A single glutamate on a target helix dominated this site: several VH side chains crowded around it, one of opposite charge and one of the same charge. The target was the F subunit of a vacuolar-type H+-transporting two-sector ATPase from Pseudomonadota, a family of rotary ion pumps, and the binder was an antibody Fv. Structures and binding effects alike were computed, not measured, so they remain plausible predictions.

Target sequence: MQAVAFIGDELSATGFRLAGAAVFIVPPSEAGEALETARAESELVLIAAAHARTVSADLLDEALRSVRPLTVVVEDVLSRQPPPDLELEMRRALGVEIA

Starting Fv, VH then VL: VH: EVQLQQSGAELVKPGASVKLSCTASGFTSDDPYTHWVKQRPEQGLEWIGRIDLKLLTTKYDPKFQGKATITADTSSNTAYLQLSSLTSEDTAVYYCARGSAMEYWGQGTTLTVSS VL: DIVLTQSQKFMSTSVGDRVSVTCKASQNVSIWVAWYQQKPGQSPKALIYSATKRFSGVPDRFTGSGSGTDFTLTISNVQSEDLAEYFCQQNYADPQTFGGGTKLEIK

Co-folded model of the target and the binder:
Amino acid sequence: MQAVAFIGDELSATGFRLAGAAVFIVPPSEAGEALETARAESELVLIAAAHARTVSADLLDEALRSVRPLTVVVEDVLSRQPPPDLELEMRRALGVEIA
Amino acid sequence: EVQLQQSGAELVKPGASVKLSCTASGFTSDDPYTHWVKQRPEQGLEWIGRIDLKLLTTKYDPKFQGKATITADTSSNTAYLQLSSLTSEDTAVYYCARGSAMEYWGQGTTLTVSS
Amino acid sequence: DIVLTQSQKFMSTSVGDRVSVTCKASQNVSIWVAWYQQKPGQSPKALIYSATKRFSGVPDRFTGSGSGTDFTLTISNVQSEDLAEYFCQQNYADPQTFGGGTKLEIK
Repeated sequence: MQAVAFIGDELSATGFRLAGAAVFIVPPSEAGEALETARAESELVLIAAAHARTVSADLLDEALRSVRPLTVVVEDVLSRQPPPDLELEMRRALGVEIA
Repeated sequence: EVQLQQSGAELVKPGASVKLSCTASGFTSDDPYTHWVKQRPEQGLEWIGRIDLKLLTTKYDPKFQGKATITADTSSNTAYLQLSSLTSEDTAVYYCARGSAMEYWGQGTTLTVSS
Repeated sequence: DIVLTQSQKFMSTSVGDRVSVTCKASQNVSIWVAWYQQKPGQSPKALIYSATKRFSGVPDRFTGSGSGTDFTLTISNVQSEDLAEYFCQQNYADPQTFGGGTKLEIK
């Protein structure tokens, strides 16, 4: 069981790998399988928007409505700070205490 | 050493079914995919589908739905391609390939469908 | 289905030359193109993935470039053993598809 998984391309994955996430560097055609695997193995799943667009509507809707694991679509990690609620959830999942 | 060993050549009659196999050895990665690819001289390379060896889920080119069935036996590291209701159009070389970007390829299995 | 077009079916070159094999996708496939080499009587051999990355053991005279719809495999310092057919392939969307191939002849 992993704390955090990221699904996307290699450029976006670099920052998440350095933060300790398990990374699924896959083409968008494989995003559905990657999402199913990541949801079975992780507490928080982050999926790049380009990859999320190729996942079937039923699978994505189920993932986004689930509280366990939590699934979040992320747009552009390299040029953005995560929103505060995503940052809190990532810290909790990675075992970093919030002072 | 990574190897994909495919089953031997097949000569079959129209209307029959055949099951081709692809056994992997030497793999140390967690890459979950085995693909099947058809090659005919005039049609080039055609992707039939893939199986995710972790989930045991399959995806097919719609042209092969109803024709092809991909299965696997993870205990023997073997993937299978079953082709049904064979016609002369099914005469081809069939390859298995392993990996998301098809890094490793088997040697191919020649299928001849002849009346 | 995404159609990959390799506009030249045949190319002829000489040892030591530089040759470029092109592949055009019918829609944007980002970087998700791979290149394969198939020598006569052999199975395909993987050369390039993600448009530009060489698989382990592939000589660095093989380089891939492009993104979106236009992709190129460049073979610099062509060797006699490079006699083969070259295929592009996309795995951006299912069904995955291959280009029609380009046969490279070495004179």

Residues are numbered sequentially along each chain, not by an antibody scheme. The glutamate is target Glu33. It shares its helix with target Glu36 and Thr37, and it follows a loop running through target Pro27, Pro28, Ser29 and Glu30.

In the starting model, VH covered the acidic helix. Arg50 formed a salt bridge with target Glu33 and a hydrogen bond to the backbone of target Ser29, while Tyr33, Asp52 and Leu55 packed against Glu33. Asp52 thereby placed one negative charge beside another. VH Ser100 hydrogen-bonded to target Glu30. VL covered the loop: Trp32 packed on target Pro27 and Pro28 among others, and Asn91 and Tyr92 sat over the prolines and Ser29.

## Trial 1: VL position 91

The edit was VL p.Asn91Asp, in CDR-L3, and predicted affinity was far lower. The parent sequence stayed as it was. Asn91 had packed on target Pro27, and its backbone had hydrogen-bonded to target Ser29. With Asp91 the model gave no dependable placement, so no replacement contacts could be read. A likely reason is charge: the edit added a negative group to a site already rich in glutamate.

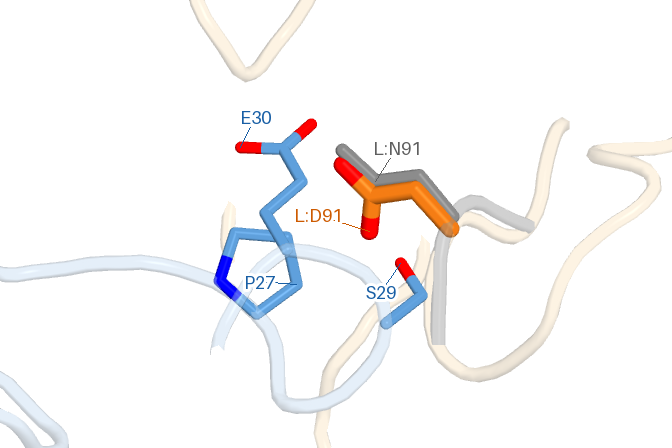
VL p.Asn91Asp, with the old side chain in gray, the new one in orange and target Pro27, Ser29 and Glu30 in blue. These views use one predicted model apiece and draw its polar contacts as dashes; the discussion ignores those that don't recur across predictions.

## Trial 2: VH positions 52 and 100, VL position 92

This trial combined VH p.Asp52Gly/p.Ser100Ile with VL p.Tyr92Trp. The combination was predicted to be strongly deleterious and was dropped. In the parent sequence, Asp52 lay against target Glu33, Ser100 hydrogen-bonded to target Glu30, and Tyr92 packed on target Pro28 while pairing backbone to backbone with target Ser29. The new complex was not modelled with any certainty. Isoleucine could not have replaced the serine's side-chain hydrogen bond, but with three edits together the loss could not be assigned to any one.

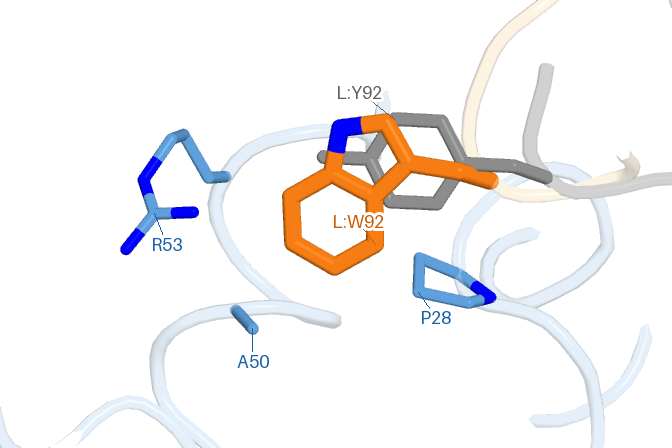
VL p.Tyr92Trp, shown with target Pro28, Ala50 and Arg53.

## Trial 3: VH positions 50, 59 and 100, VL position 92

The edits were VH p.Arg50Ser/p.Lys59Arg/p.Ser100Thr and VL p.Tyr92Phe. Together they made the modelled interaction much weaker, and the parent sequence was kept. Arg50 had contacted both target Ser29 and Glu33, whereas Lys59 had only grazed Glu33. Ser100 and Tyr92 had held their contacts with target Glu30 and with the Pro28-Ser29 stretch. The prediction did not settle on a reliable arrangement, and nothing in this trial separated the four effects.

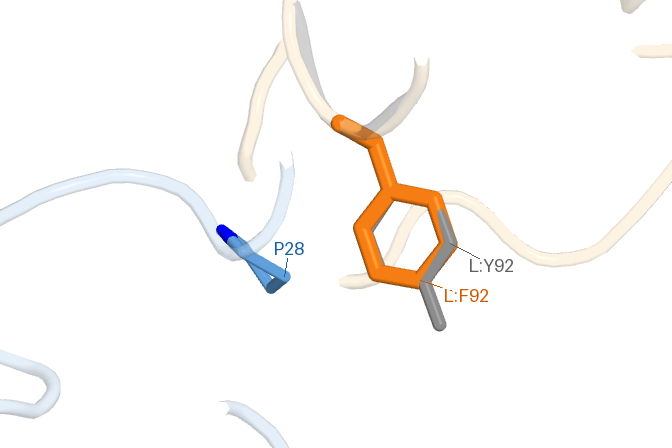
VL p.Tyr92Phe, with the variant laid onto the earlier design's pose beside target Pro28.

## Trial 4: VH positions 55 and 59, VL positions 91 and 93

Here VH p.Leu55Tyr/p.Lys59Tyr was combined with VL p.Asn91His/p.Ala93Asp. The modelled interface improved clearly, and all four edits were carried into the new parent sequence.

Leu55 had packed on target Glu33 and Glu36. Tyr55 packed on Glu36 and hydrogen-bonded to both the side chain and the backbone of target Thr37. Tyr59 packed on and hydrogen-bonded to Glu33, and VH Tyr33 gained a hydrogen bond there too. In VL, His91 kept the backbone hydrogen bond to target Ser29 and added one to Glu30, though Asn91's packing on Pro27 was gone. Asp93 made only marginal contact with Ser29 and Thr54.

There were costs: VH Arg50 and Lys54 lost salt bridges with target Glu33 and Glu41, and VL Trp32 no longer packed on target Asp9. The gain probably reflected side chains that could both pack and hydrogen-bond, but the trial did not show which edit mattered most.

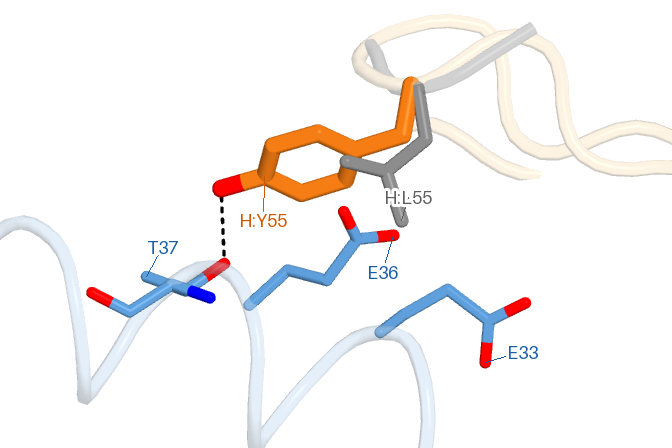
VH p.Leu55Tyr, with the old binder laid onto the new pose near target Glu33, Glu36 and Thr37.

## Trial 5: VL position 92

VL p.Tyr92Phe was now tried alone, and predicted affinity fell sharply. The edit was not kept. It removed only the tyrosine's hydroxyl group, yet the model lost a trustworthy pose. The parent contacts, packing on target Pro28 and a backbone pairing with Ser29, did not obviously need that hydroxyl, so they left the result unexplained.

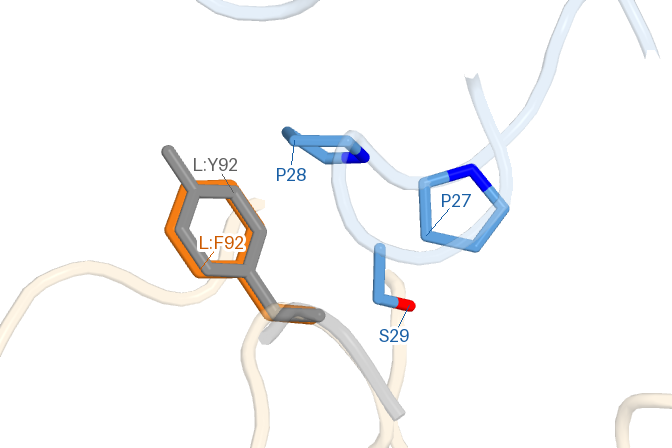
VL p.Tyr92Phe, shown with target Pro27, Pro28 and Ser29.

## Trial 6: VH position 55

The edit was VH p.Tyr55Asn, in CDR-H2. It was predicted to be severely deleterious, and Tyr55 remained in the parent sequence. The tyrosine had packed on target Glu36 and hydrogen-bonded twice to Thr37; asparagine kept only a hydrogen bond, now to Glu36. The likely reason is size: asparagine is polar but too small to replace the tyrosine's broad contact.

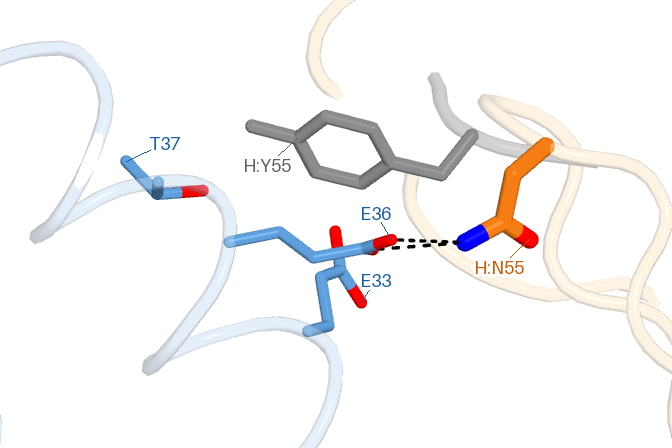
VH p.Tyr55Asn, shown with target Glu33, Glu36 and Thr37.

## Trial 7: VH positions 57 and 100, VL position 91

VH p.Thr57Tyr/p.Ser100Lys was joined with VL p.His91Val. The modelled interface deteriorated badly, and none of the edits was retained. Thr57 had only brushed target Glu33 and Glu36, but Ser100 and His91 had each hydrogen-bonded to target Glu30. No reliable contacts replaced them. Valine has no polar side-chain group with which to restore the histidine's hydrogen bond, which may have contributed, but the three effects could not be separated.

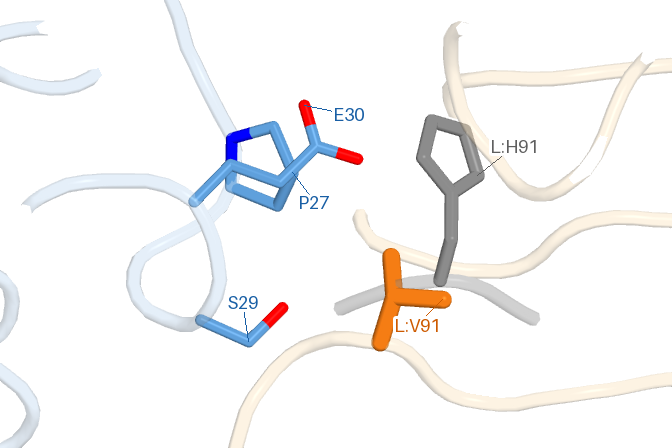
VL p.His91Val, shown with target Pro27, Ser29 and Glu30.

## Trial 8: VL position 92

The single edit was VL p.Tyr92Thr, and the modelled interaction became much weaker. The parent sequence was unchanged. Threonine lacks the aromatic ring that had packed on target Pro28, and the complex could not be placed convincingly. Loss of that ring is a reasonable explanation here, although Phe92 had already shown that a ring alone was not enough.

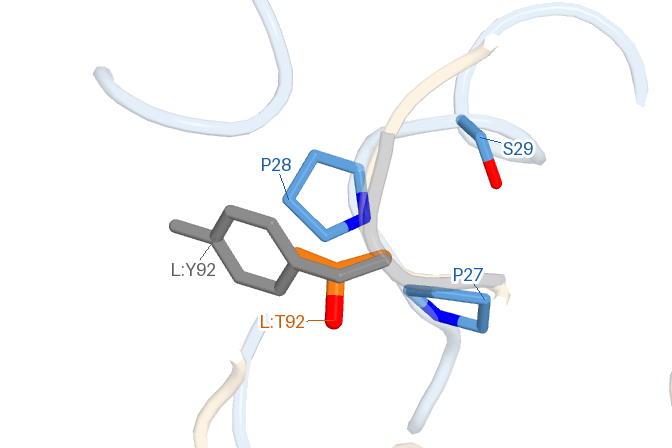
VL p.Tyr92Thr, with the variant laid onto the earlier design's pose near target Pro27, Pro28 and Ser29.

## Trial 9: VH position 55

VH p.Tyr55Leu restored the starting residue within the improved sequence. Predicted affinity was lower, though the drop was smaller than with asparagine, and the edit was rejected. Leu55 packed on target Glu33 and Glu36 but lost both hydrogen bonds to Thr37. Hydrogen bonds from VH Tyr33 and Tyr59 to Glu33, and from VL His91 to Glu30, also disappeared. Salt bridges from VH Arg50 to target Glu33 and from VL Lys53 to target Glu10 appeared without making up the difference. Leucine's lack of a polar group probably explains the lost Thr37 bonds, and this trial isolated a predicted benefit of Tyr55 over leucine.

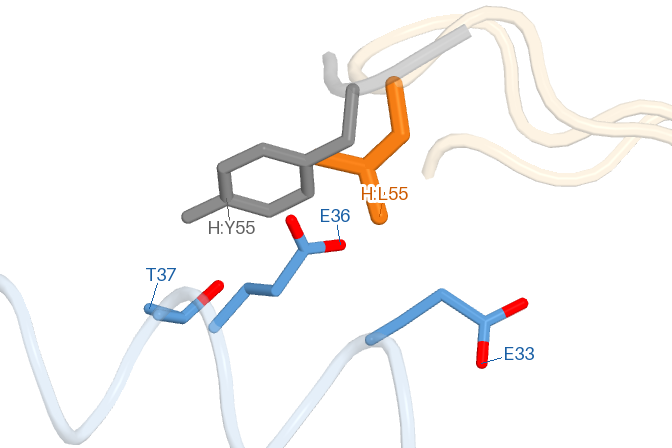
VH p.Tyr55Leu, shown with target Glu33, Glu36 and Thr37.

## Trial 10: VH position 100

The edit was VH p.Ser100Tyr, in CDR-H3. It was predicted to be highly deleterious, so serine stayed. Ser100 had hydrogen-bonded to target Glu30; with tyrosine, no dependable interface emerged. Tyrosine also carries a hydroxyl, so its much greater bulk is the likelier problem.

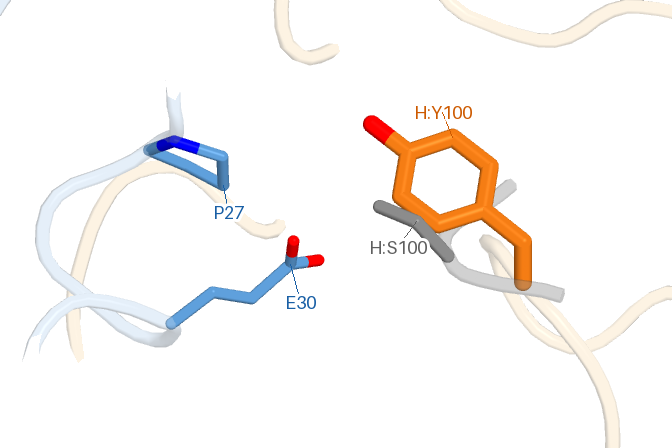
VH p.Ser100Tyr, shown with target Pro27 and Glu30.

## Trial 11: VH positions 33, 52 and 101

This trial made VH p.Tyr33Phe/p.Asp52Ser/p.Ala101Ser. The modelled interaction became clearly stronger, and the three edits entered the parent sequence together.

Phe33 kept the packing on target Glu30 and Glu33 but gave up the tyrosine's hydrogen bond to Glu33. Ser52 made a hydrogen bond to Glu33 where Asp52 had set like charges together. Position 101 had no steady target contact before or after. Tyr55 now packed on Glu33 as well, while Tyr59 lost both its contacts with that residue. Removing the acidic side chain beside Glu33 is the most plausible source of the gain, but the edit was not tested alone.

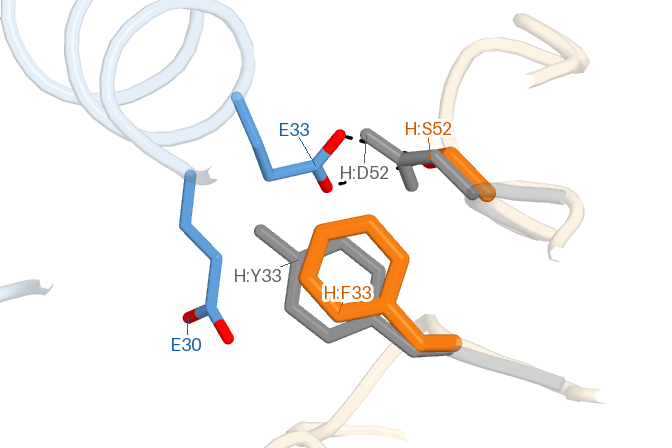
VH p.Tyr33Phe/p.Asp52Ser, shown with target Glu30 and Glu33.

## Trial 12: VL position 94

VL p.Asp94Phe was predicted to be beneficial, by a clear margin, and became part of the parent sequence. Asp94 had scarcely met target Ser29, whereas Phe94 packed against it. The larger aromatic side chain probably supplied contact surface that the aspartate had not.

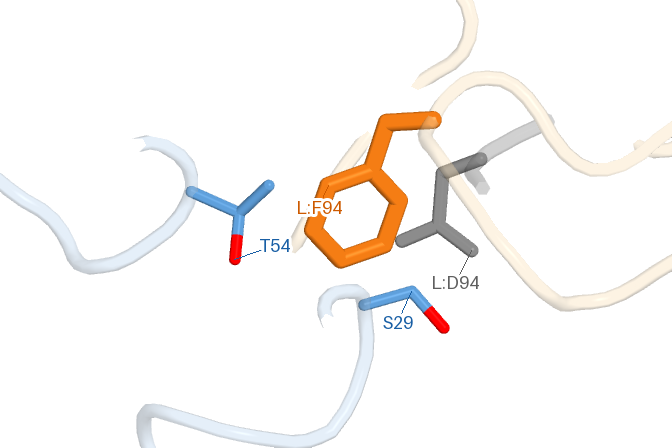
VL p.Asp94Phe, shown with target Ser29 and Thr54.

## Trial 13: VH position 100

With VH p.Ser100Thr, predicted affinity was lower, and the edit was discarded. Threonine packed on target Glu30 but no longer hydrogen-bonded to it. Because threonine keeps a hydroxyl, its extra bulk is again a likely reason. The loss was milder than with the far larger tyrosine.

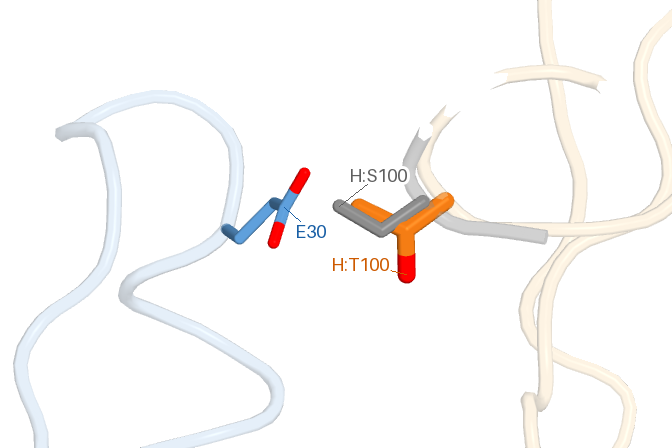
VH p.Ser100Thr, shown with target Glu30.

## Trial 14: VH positions 55 and 57, VL position 93

The edits were VH p.Tyr55Asp/p.Thr57Ser and VL p.Asp93Trp. Their combined effect on the modelled interface was a severe deterioration, and the parent sequence stood. Tyr55 had packed on target Glu33 and Glu36 and hydrogen-bonded to Thr37; the other two positions had made only slight contact. No firm pose was obtained. An aspartate near two glutamates could have introduced repulsion, but the trial could not isolate that effect.

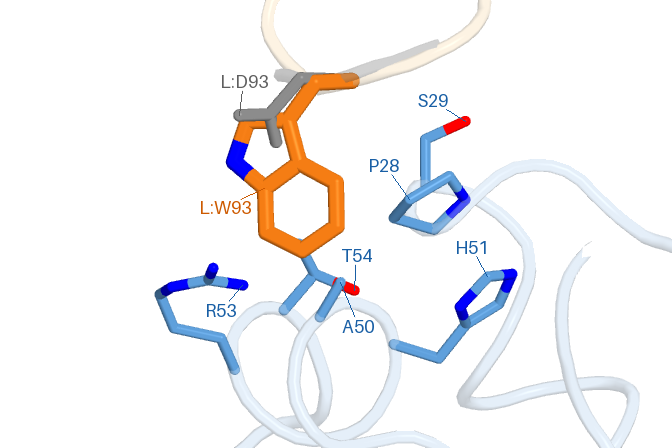
VL p.Asp93Trp, with the variant laid onto the earlier design's pose near target Pro28, Ser29, Ala50, His51, Arg53 and Thr54.

## Trial 15: VH positions 32 and 57, VL position 91

VH p.Pro32Ser/p.Thr57Lys was combined with VL p.His91Thr. Predicted affinity was far lower, and the parent sequence was retained. Ser32 lost the proline's packing on target Glu33, and Lys57 only skimmed target Ser56. Thr91 packed on Pro27 and kept backbone hydrogen bonding to Ser29, but the histidine's bond to Glu30 was lost.

Elsewhere, VL Trp32 exchanged packing on target Ile25 for contacts with Asp9 and Pro28. VL Tyr92 gained a hydrogen bond to target Arg53 but lost its backbone pairing with Ser29. This mixture of gains and losses did not fully explain so large a drop.

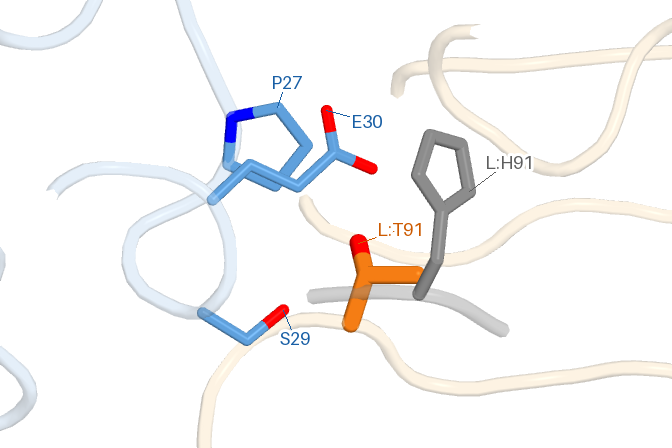
VL p.His91Thr, shown with target Pro27, Ser29 and Glu30.

## The best design

The best design was the parent sequence established in trial 12. It combined VH p.Tyr33Phe/p.Asp52Ser/p.Leu55Tyr/p.Lys59Tyr/p.Ala101Ser with VL p.Asn91His/p.Ala93Asp/p.Asp94Phe. Its predicted affinity was far higher than the start's, and its interface was modelled with confidence.

Best Fv, VH then VL: VH: EVQLQQSGAELVKPGASVKLSCTASGFTSDDPFTHWVKQRPEQGLEWIGRISLKYLTTYYDPKFQGKATITADTSSNTAYLQLSSLTSEDTAVYYCARGSSMEYWGQGTTLTVSS VL: DIVLTQSQKFMSTSVGDRVSVTCKASQNVSIWVAWYQQKPGQSPKALIYSATKRFSGVPDRFTGSGSGTDFTLTISNVQSEDLAEYFCQQHYDFPQTFGGGTKLEIK

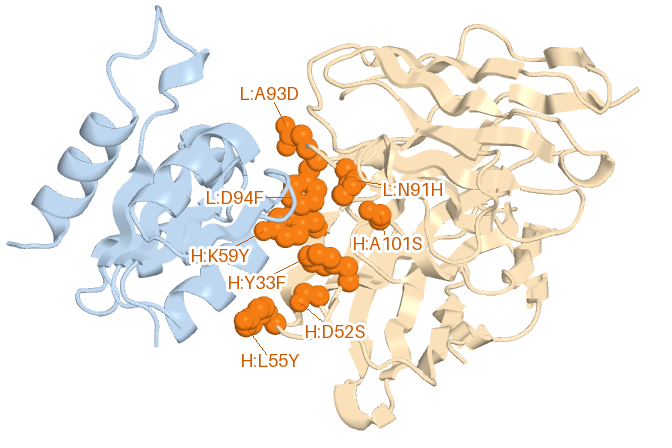
The whole final complex, with the target in pale blue, the binder in pale orange and the side chains that differ from the start as orange spheres.

## What this target wants from a binder

The predictions favored a VH that met the acidic helix without adding negative charge. Position 55 carried much of this work and needed a large side chain that was both aromatic and polar: tyrosine outperformed leucine and asparagine in single edits. Near target Glu33, a small polar residue at VH 52 and an aromatic one at VH 33 were favored, though only as part of a group. VH 100 needed to stay small, since threonine and tyrosine each lowered predicted affinity on their own.

On the loop side, VL 92 called for tyrosine itself. Phenylalanine and threonine both failed alone, for reasons the contacts only partly showed. Phenylalanine at VL 94 was favored for its packing on target Ser29. Histidine at VL 91 looked suitable because it reached target Glu30, but its benefit was never isolated; aspartate there was strongly disfavored in the starting sequence.

The main thing to avoid was a new acidic group close to target Glu30, Glu33 or Glu36. This was a tendency, not a ban: Asp93 in VL, at the edge of the site, was carried along in an improved group.